The target is a bacterial Dam-replacing domain protein, shown here as a sequence that may be only one domain of it: MEVEKRGWTLDVLQVVQSLGKMEFTLADVYAHAGSLAKLHPHNRHVRDKIRQQLQVLRDMGLLEFLGGGSYRLP
The binder is a nanobody, a single antibody domain that meets its target mainly through three loops, CDR1, CDR2 and CDR3; the starting design was: QVQLVESGGGLVQAGDSLRLSCAASGRTFGIIDVGWFRQAPGKERERVASIEVIGGSTDYADSVKGRFTISRDNAKRTLYLQMNTLKPEDTAVYYCAAKFLSGTTYWGQGTQVTVSS

Predicted complex (target, then binder):
Amino acid sequence: MEVEKRGWTLDVLQVVQSLGKMEFTLADVYAHAGSLAKLHPHNRHVRDKIRQQLQVLRDMGLLEFLGGGSYRLP
Amino acid sequence: QVQLVESGGGLVQAGDSLRLSCAASGRTFGIIDVGWFRQAPGKERERVASIEVIGGSTDYADSVKGRFTISRDNAKRTLYLQMNTLKPEDTAVYYCAAKFLSGTTYWGQGTQVTVSS
């Protein structure tokens, strides 16, 4: 994986961890969009990237999709 | 917290194959690296093979390259080590390890692999 792609995935994972919730929503993660934008100043589509990275985390087994923008920690 | 349980070890002859399994139970969120380590009597524990969860990158000790293959099955929460062309110097206790984003590493209890001539 390219260094920049790995950095995004780790940053979103750290946001998810920081929520301190077993279940969370897309809105919970979007509340951190500003922080993520500062870490990735060349990305102009932060919310789309967040959704993409949540799917990546699911595919890696690092979270579960409940549907309707809801997620659970495994 | 996570519990890791290794299985599949045993006594085999040189040239044989074995497959080790490591089953994870409990909380697995935050695991970012998984791997197999081994420790022979009188030696330090050494890394055998590892997978970086983000990206899927694998790494192997030079002594096992081409003979051992690490893999994982997320649905079963299981890590595998396929060991082919076993040699007496592969004799060791094999440990499964999982490293969390927090920096903490959890270890299994180990499974003995003994390779006779």

Residues are numbered sequentially along each chain as shown. Every structure and every binding outcome described here came from computation, and none was measured in a laboratory.

The site on the target is largely greasy. Leu10, Leu13 and Met60 lie on helices, with Met22, Leu62, Leu73 and Pro74 in nearby loops. Polar and charged groups are mixed in: Gln14 and Gln17 on a helix, Glu64 and Arg72 on strands. In the starting design, binder CDR1 placed Phe29 against Leu13, Val16, Gln17, Leu73 and Pro74, while Arg27 lay on Met22. CDR2 set Val53 on Leu62 and Ile54 on Thr9, Leu10 and Met60. CDR3 laid Leu101 over Leu13, Gln14 and Gln17. This design was the first baseline.

The first candidate carried Ile32Tyr, in CDR1, and was predicted to bind more weakly than the baseline. Ile32 had made only slight contact with target Leu13, and the model found no reliable placement for Tyr32. The larger, partly polar ring may not have fitted beside that leucine in this setting. The baseline stayed as it was.

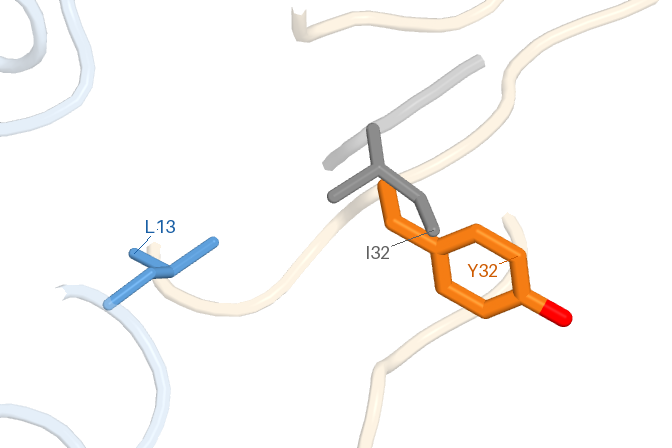
Close-up of Ile32Tyr, with the old side chain in gray, the new one in orange and target Leu13 in blue. Dashes in these pictures mark polar contacts in a single prediction; the discussion ignores those that don't recur across predictions.

Next came Leu101Asp, in CDR3. This candidate, too, was predicted to bind more weakly. Leu101 had covered Leu13, Gln14 and Gln17 of the target; Asp101 could not be placed with confidence. A short, charged side chain is probably a poor replacement for a greasy one beside Leu13. The edit was dropped.

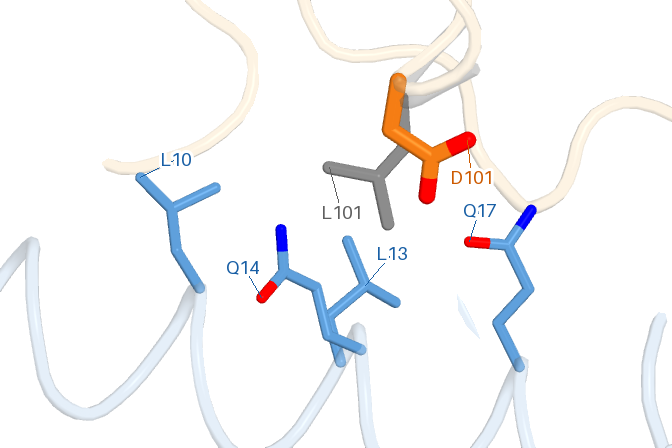
Close-up of Leu101Asp, the variant laid onto the earlier design's pose, with target Leu10, Leu13, Gln14 and Gln17.

Another candidate combined Arg27Gln in CDR1 with Glu52Ile and Val53Tyr in CDR2, and it was predicted to bind more weakly than the baseline. Arg27 had lain on target Met22 and used its side chain to hydrogen-bond the backbone of Leu73, Val53 had rested on Leu62, and Glu52 had no steady contact. None of the replacements had a dependable position. Loss of arginine's charge and the bulk of tyrosine are both possible causes, but the edits came together and cannot be separated. The baseline was kept.

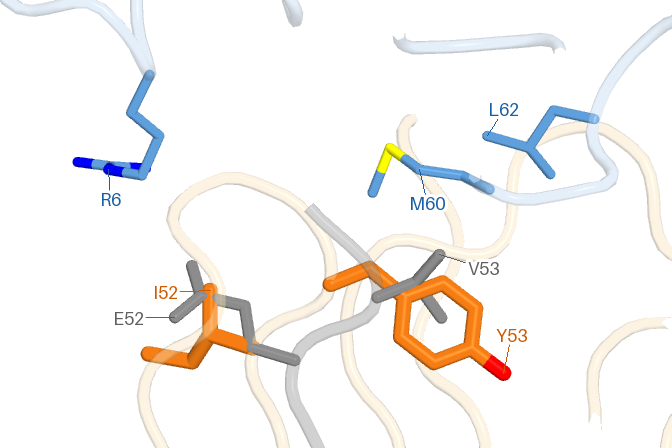
Close-up of Val53Tyr and Glu52Ile, with target Arg6, Met60 and Leu62.

Val53Ala then tested the same CDR2 position alone, and the result was predicted to bind more weakly. Val53 had sat against target Leu62, whereas Ala53 had no trustworthy placement. Alanine offers less greasy surface, which plausibly left Leu62 less well covered. Val53 remained in the baseline.

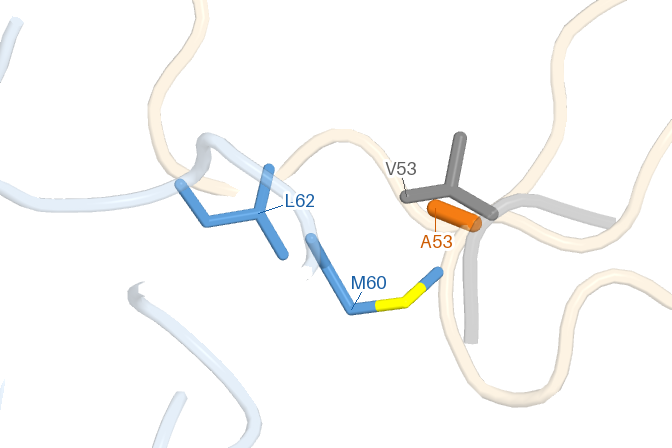
Close-up of Val53Ala, with target Met60 and Leu62.

With Ile32Leu, in CDR1, the candidate was predicted to bind more tightly than the baseline. Ile32 had only grazed target Leu13; Leu32 grazed Leu10 as well. The two side chains are equally greasy but differently branched, so a small difference in reach may have helped, although such light contacts explain little. Leu32 was carried forward into a new baseline.

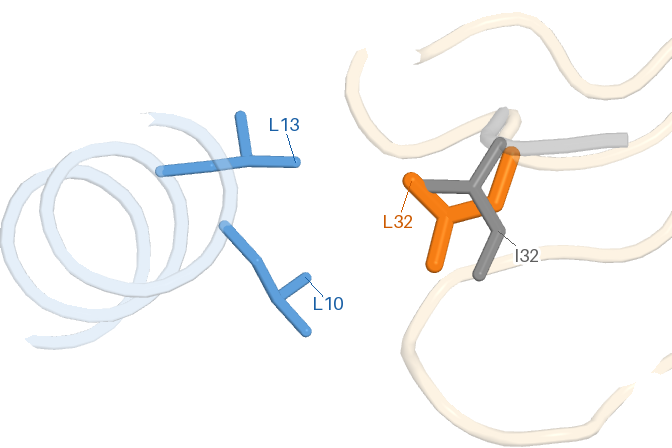
Close-up of Ile32Leu, with target Leu10 and Leu13.

Gly30Ser, also in CDR1, was predicted to bind far more weakly. Gly30 had lightly touched target Leu62, and Ser30 could not be positioned reliably. A polar hydroxyl may be unwelcome near that leucine, though the contacts alone hardly account for so large a drop. Gly30 was retained.

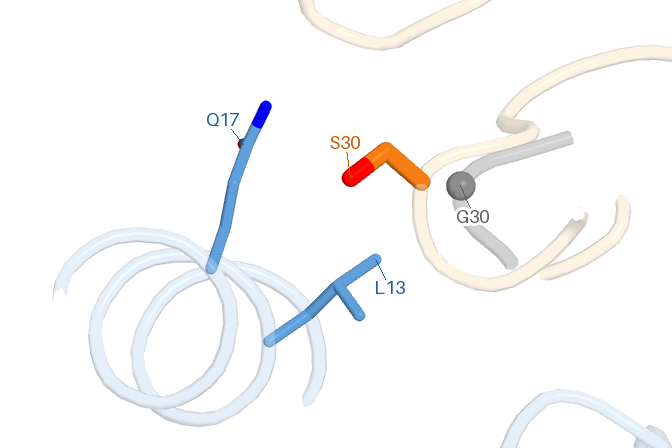
Close-up of Gly30Ser, with target Leu13 and Gln17.

The following candidate paired Leu32Tyr in CDR1 with Phe100Ala in CDR3, and was predicted to bind more tightly than the baseline. The whole pose shifted. Tyr32 now lay on target Gln17, which Ala100 touched lightly, while Phe100 had made no steady contact. Arg27 moved from Met22 to Gly20, Phe29 left Leu13, and Thr28 exchanged a backbone-to-backbone hydrogen bond with Pro74 for one from its side chain to the Pro74 backbone. Ile32Tyr had fared poorly beside Phe100, so the smaller Ala100 may have made room for the ring, but neither edit was tested alone here. Both were carried forward.

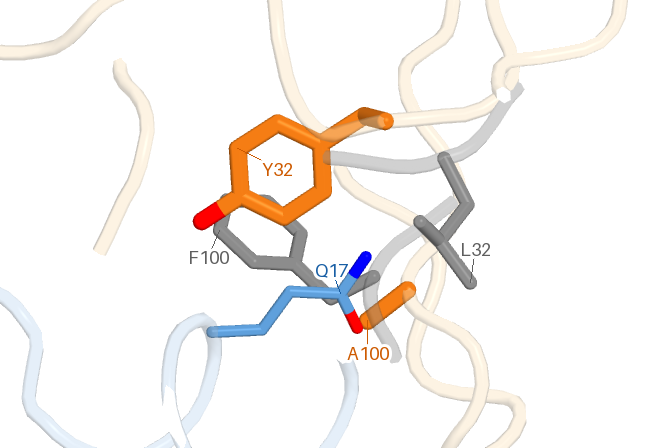
Close-up of Leu32Tyr and Phe100Ala, the old binder laid onto the new pose, with target Gln17.

Three edits came next: Gly30Ala in CDR1, with Lys99Arg and Thr104Gln in CDR3. Together they were predicted to bind more tightly than the baseline. Ala30 rested on target Pro74, where Gly30 had only brushed Leu62. Positions 99 and 104 had no steady contact before or after. The small greasy methyl of Ala30 offers a plausible reason, though the trio was not split. All three entered the baseline.

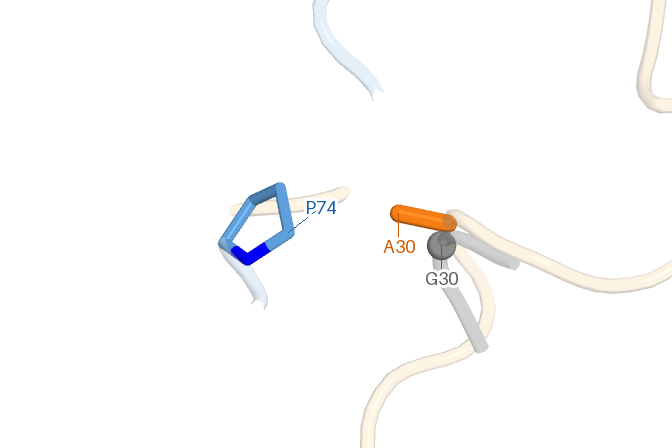
Close-up of Gly30Ala, with target Pro74.

Arg27Phe in CDR1 and Ala100Pro in CDR3 were then made together, and the candidate was predicted to bind about as tightly as the baseline. Arg27 had packed on target Gly20 and hydrogen-bonded its backbone; Phe27 reached nothing steadily. Pro100 kept the light touch on Gln17. Elsewhere, Ile31 gained Val16, Ile54 gained Leu13 and Ser102 gained Gln14, while the side-chain hydrogen bond of Thr28 and the contact of Val53 with Leu13 were lost. These gains and losses may simply have balanced. Neither edit was adopted.

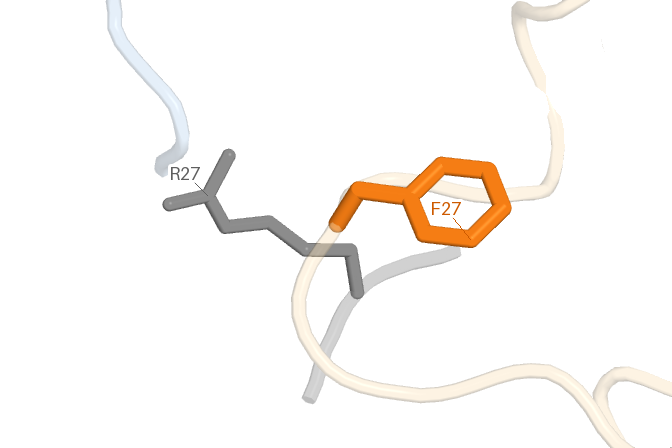
Close-up of Arg27Phe, the old binder laid onto the new pose, with no target residue close enough to be drawn.

Ala100Leu, in CDR3, was predicted to bind more weakly than the baseline. Leu100 actually lay more fully on target Gln17 than Ala100 had. More contact did not mean a better prediction; the added bulk may have cost more than it gave. Ala100 stayed.

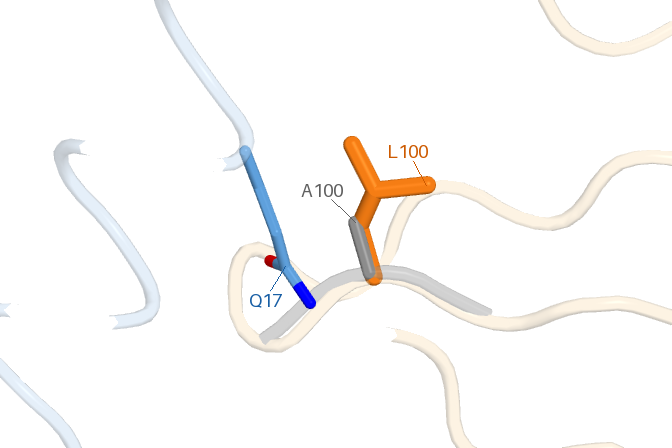
Close-up of Ala100Leu, with target Gln17.

For Val53Thr, in CDR2, the prediction was again weaker binding. Val53 had packed on target Leu13 and Leu62; Thr53 kept Leu62 but lost Leu13, and neighboring Ile54 gave up Leu10. Threonine is close to valine in size but carries a polar hydroxyl, which probably suits leucines less well. Val53 was kept once more.

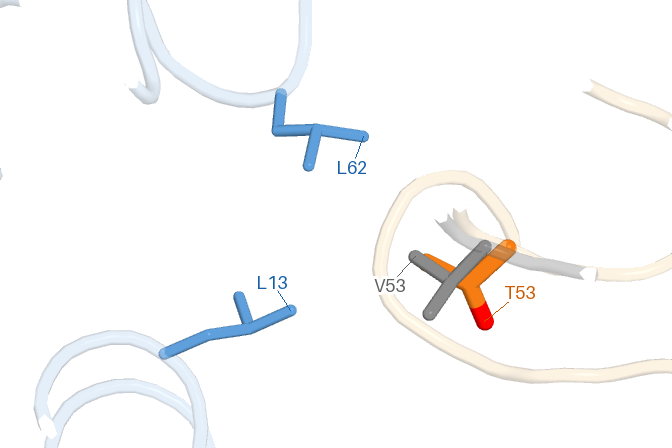
Close-up of Val53Thr, with target Leu13 and Leu62.

Leu101Gln, in CDR3, left the predicted binding about the same as the baseline's. By now Leu101 covered target Leu10, Leu13, Gln14 and Gln17, with its backbone hydrogen-bonded to Gln17. Gln101 held all of this except Leu10, while Arg27 lost its hydrogen bond to Gly20. An uncharged side chain of similar length may serve nearly as well beside the two glutamines. The baseline did not change.

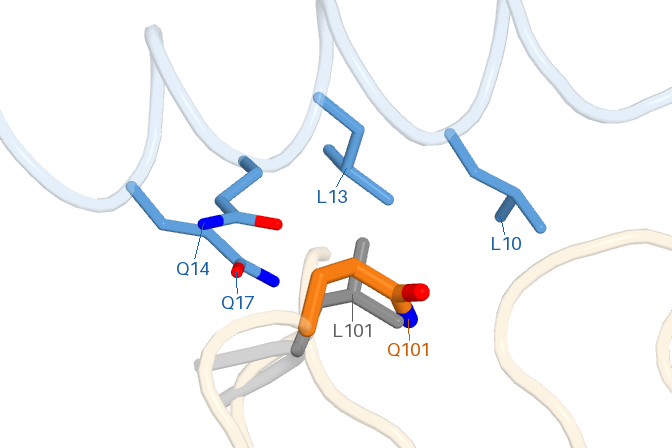
Close-up of Leu101Gln, with target Leu10, Leu13, Gln14 and Gln17.

A candidate with Ile31Val in CDR1 and Val53Asn in CDR2 was predicted to bind far more weakly. Ile31 had packed on target Leu13, Gln17, Leu62 and Leu73, with a backbone hydrogen bond to Gln17, and Val53 had covered Leu13 and Leu62. Neither replacement could be placed with confidence. Polar asparagine against leucines is a likely liability, but the share owed to Val31 is unknown. Both edits were discarded.

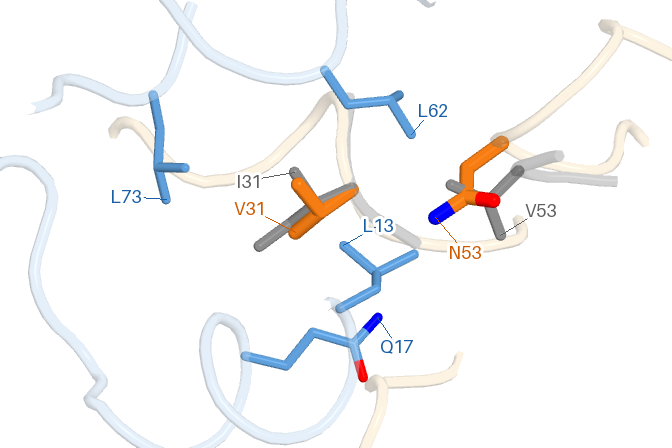
Close-up of Ile31Val and Val53Asn, the variant laid onto the earlier design's pose, with target Leu13, Gln17, Leu62 and Leu73.

Ala30Gly, in CDR1, was next joined to Ala100Leu, in CDR3, and the pair was predicted to bind far more weakly than the baseline. Ala30 had rested on target Pro74 and Ala100 had lightly touched Gln17; neither new residue had a dependable position. Ala100Leu alone had brought a smaller predicted loss, so giving up the methyl at position 30 may have added to the damage. The baseline held.

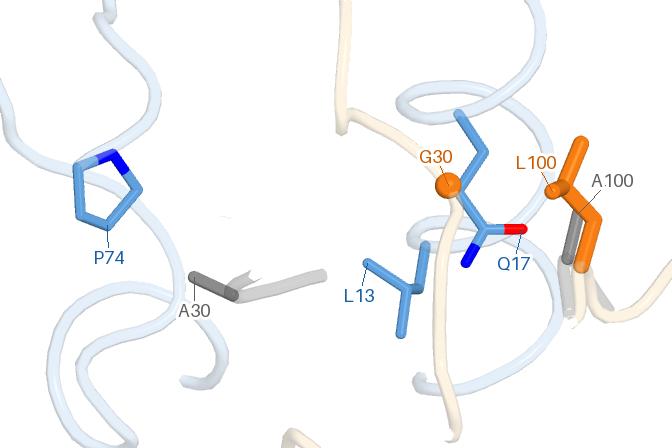
Close-up of Ala30Gly and Ala100Leu, the variant laid onto the earlier design's pose, with target Leu13, Gln17 and Pro74.

Ser102His, in CDR3, was predicted to bind far more weakly. Ser102 had lightly touched target Gln14 and Gln17; His102 packed more firmly on Gln14 but no longer met Gln17. The larger ring may be hard to accommodate, yet the contacts do not explain so severe a loss. Ser102 was retained.

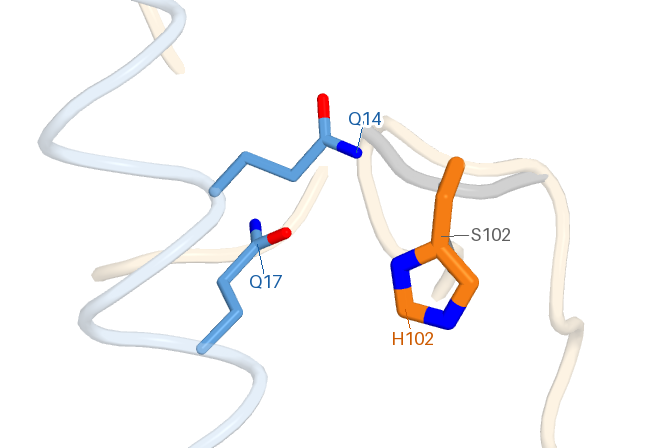
Close-up of Ser102His, with target Gln14 and Gln17.

With Thr28Gly, in CDR1, the candidate was predicted to bind far more tightly than the baseline. Thr28 had packed on target Met22 and Leu73, and its side chain had hydrogen-bonded the Pro74 backbone. Gly28 gave up those contacts but formed a backbone-to-backbone hydrogen bond with Pro74. Its neighbor Arg27 left Gly20, formed a salt bridge with target Glu64 and packed on target Arg72, despite the like charge there. The new attraction between opposite charges probably contributed. Gly28 was carried forward.

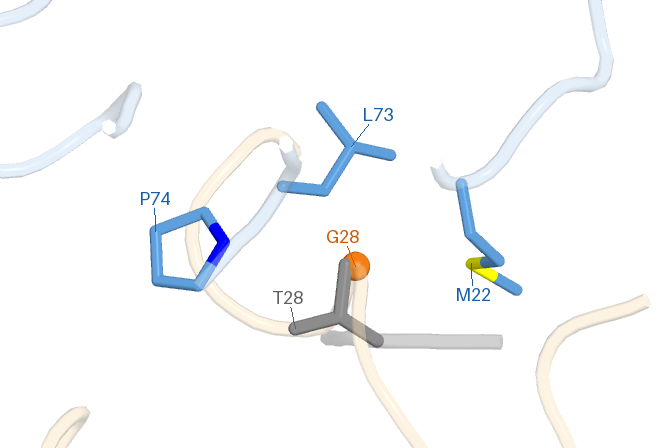
Close-up of Thr28Gly, with target Met22, Leu73 and Pro74.

Ile54Phe in CDR2 was combined with Ala100Tyr in CDR3, and this candidate was predicted to bind far more weakly than the baseline. Phe54 kept target Leu10 and Met60 and added Arg6 and Thr9, but lost Leu13. Tyr100 packed on Gln17, while Tyr32 lost its own place there. Two larger side chains may have crowded the interface, though their effects cannot be told apart. The baseline was unchanged.

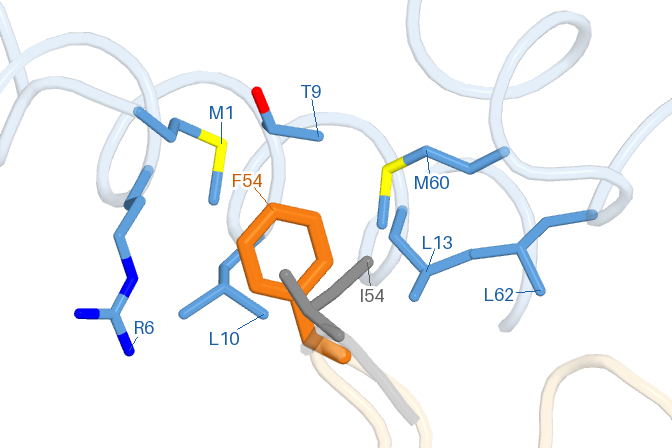
Close-up of Ile54Phe, with target Met1, Arg6, Thr9, Leu10, Leu13, Met60 and Leu62.

The best design overall was therefore the baseline containing Thr28Gly, Gly30Ala, Ile32Tyr, Lys99Arg, Phe100Ala and Thr104Gln relative to the start. It was predicted to bind far more tightly than the starting design, and its sequence is: QVQLVESGGGLVQAGDSLRLSCAASGRGFAIYDVGWFRQAPGKERERVASIEVIGGSTDYADSVKGRFTISRDNAKRTLYLQMNTLKPEDTAVYYCAARALSGQTYWGQGTQVTVSS

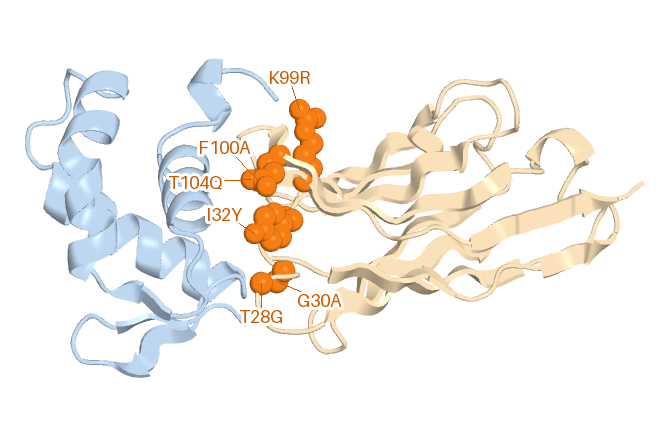
The whole final complex, with the target in pale blue, the binder in pale orange and the side chains that differ from the start shown as orange spheres.

For this target, the predictions favor a binder that covers the leucines with compact, greasy side chains and reserves charge for the edge where Glu64 lies. Position 53 gives the clearest lesson: valine suits Leu13 and Leu62, while alanine and threonine, each tested alone, were predicted to be weaker. Ile31 and Ile54 also cover greasy surface and seem worth keeping, although their replacements were tried only alongside other edits. At position 101, leucine or glutamine appears acceptable, but aspartate does not.

Around these residues, small size matters. Glycine at 28 was strongly favored, and it accompanied the salt bridge from Arg27 to Glu64. Alanine at 30 looks useful and serine there looks harmful, though alanine arrived with two other edits. Position 100 seems to want a small residue: leucine alone was predicted to be weaker, and tyrosine did badly in a pair. Tyr32 was favored only together with Ala100, so the two are best considered as a set. Ser102 should not be exchanged for histidine. Above all, the predictions warn against polar groups facing the leucines, and against adding bulk merely to gain contact.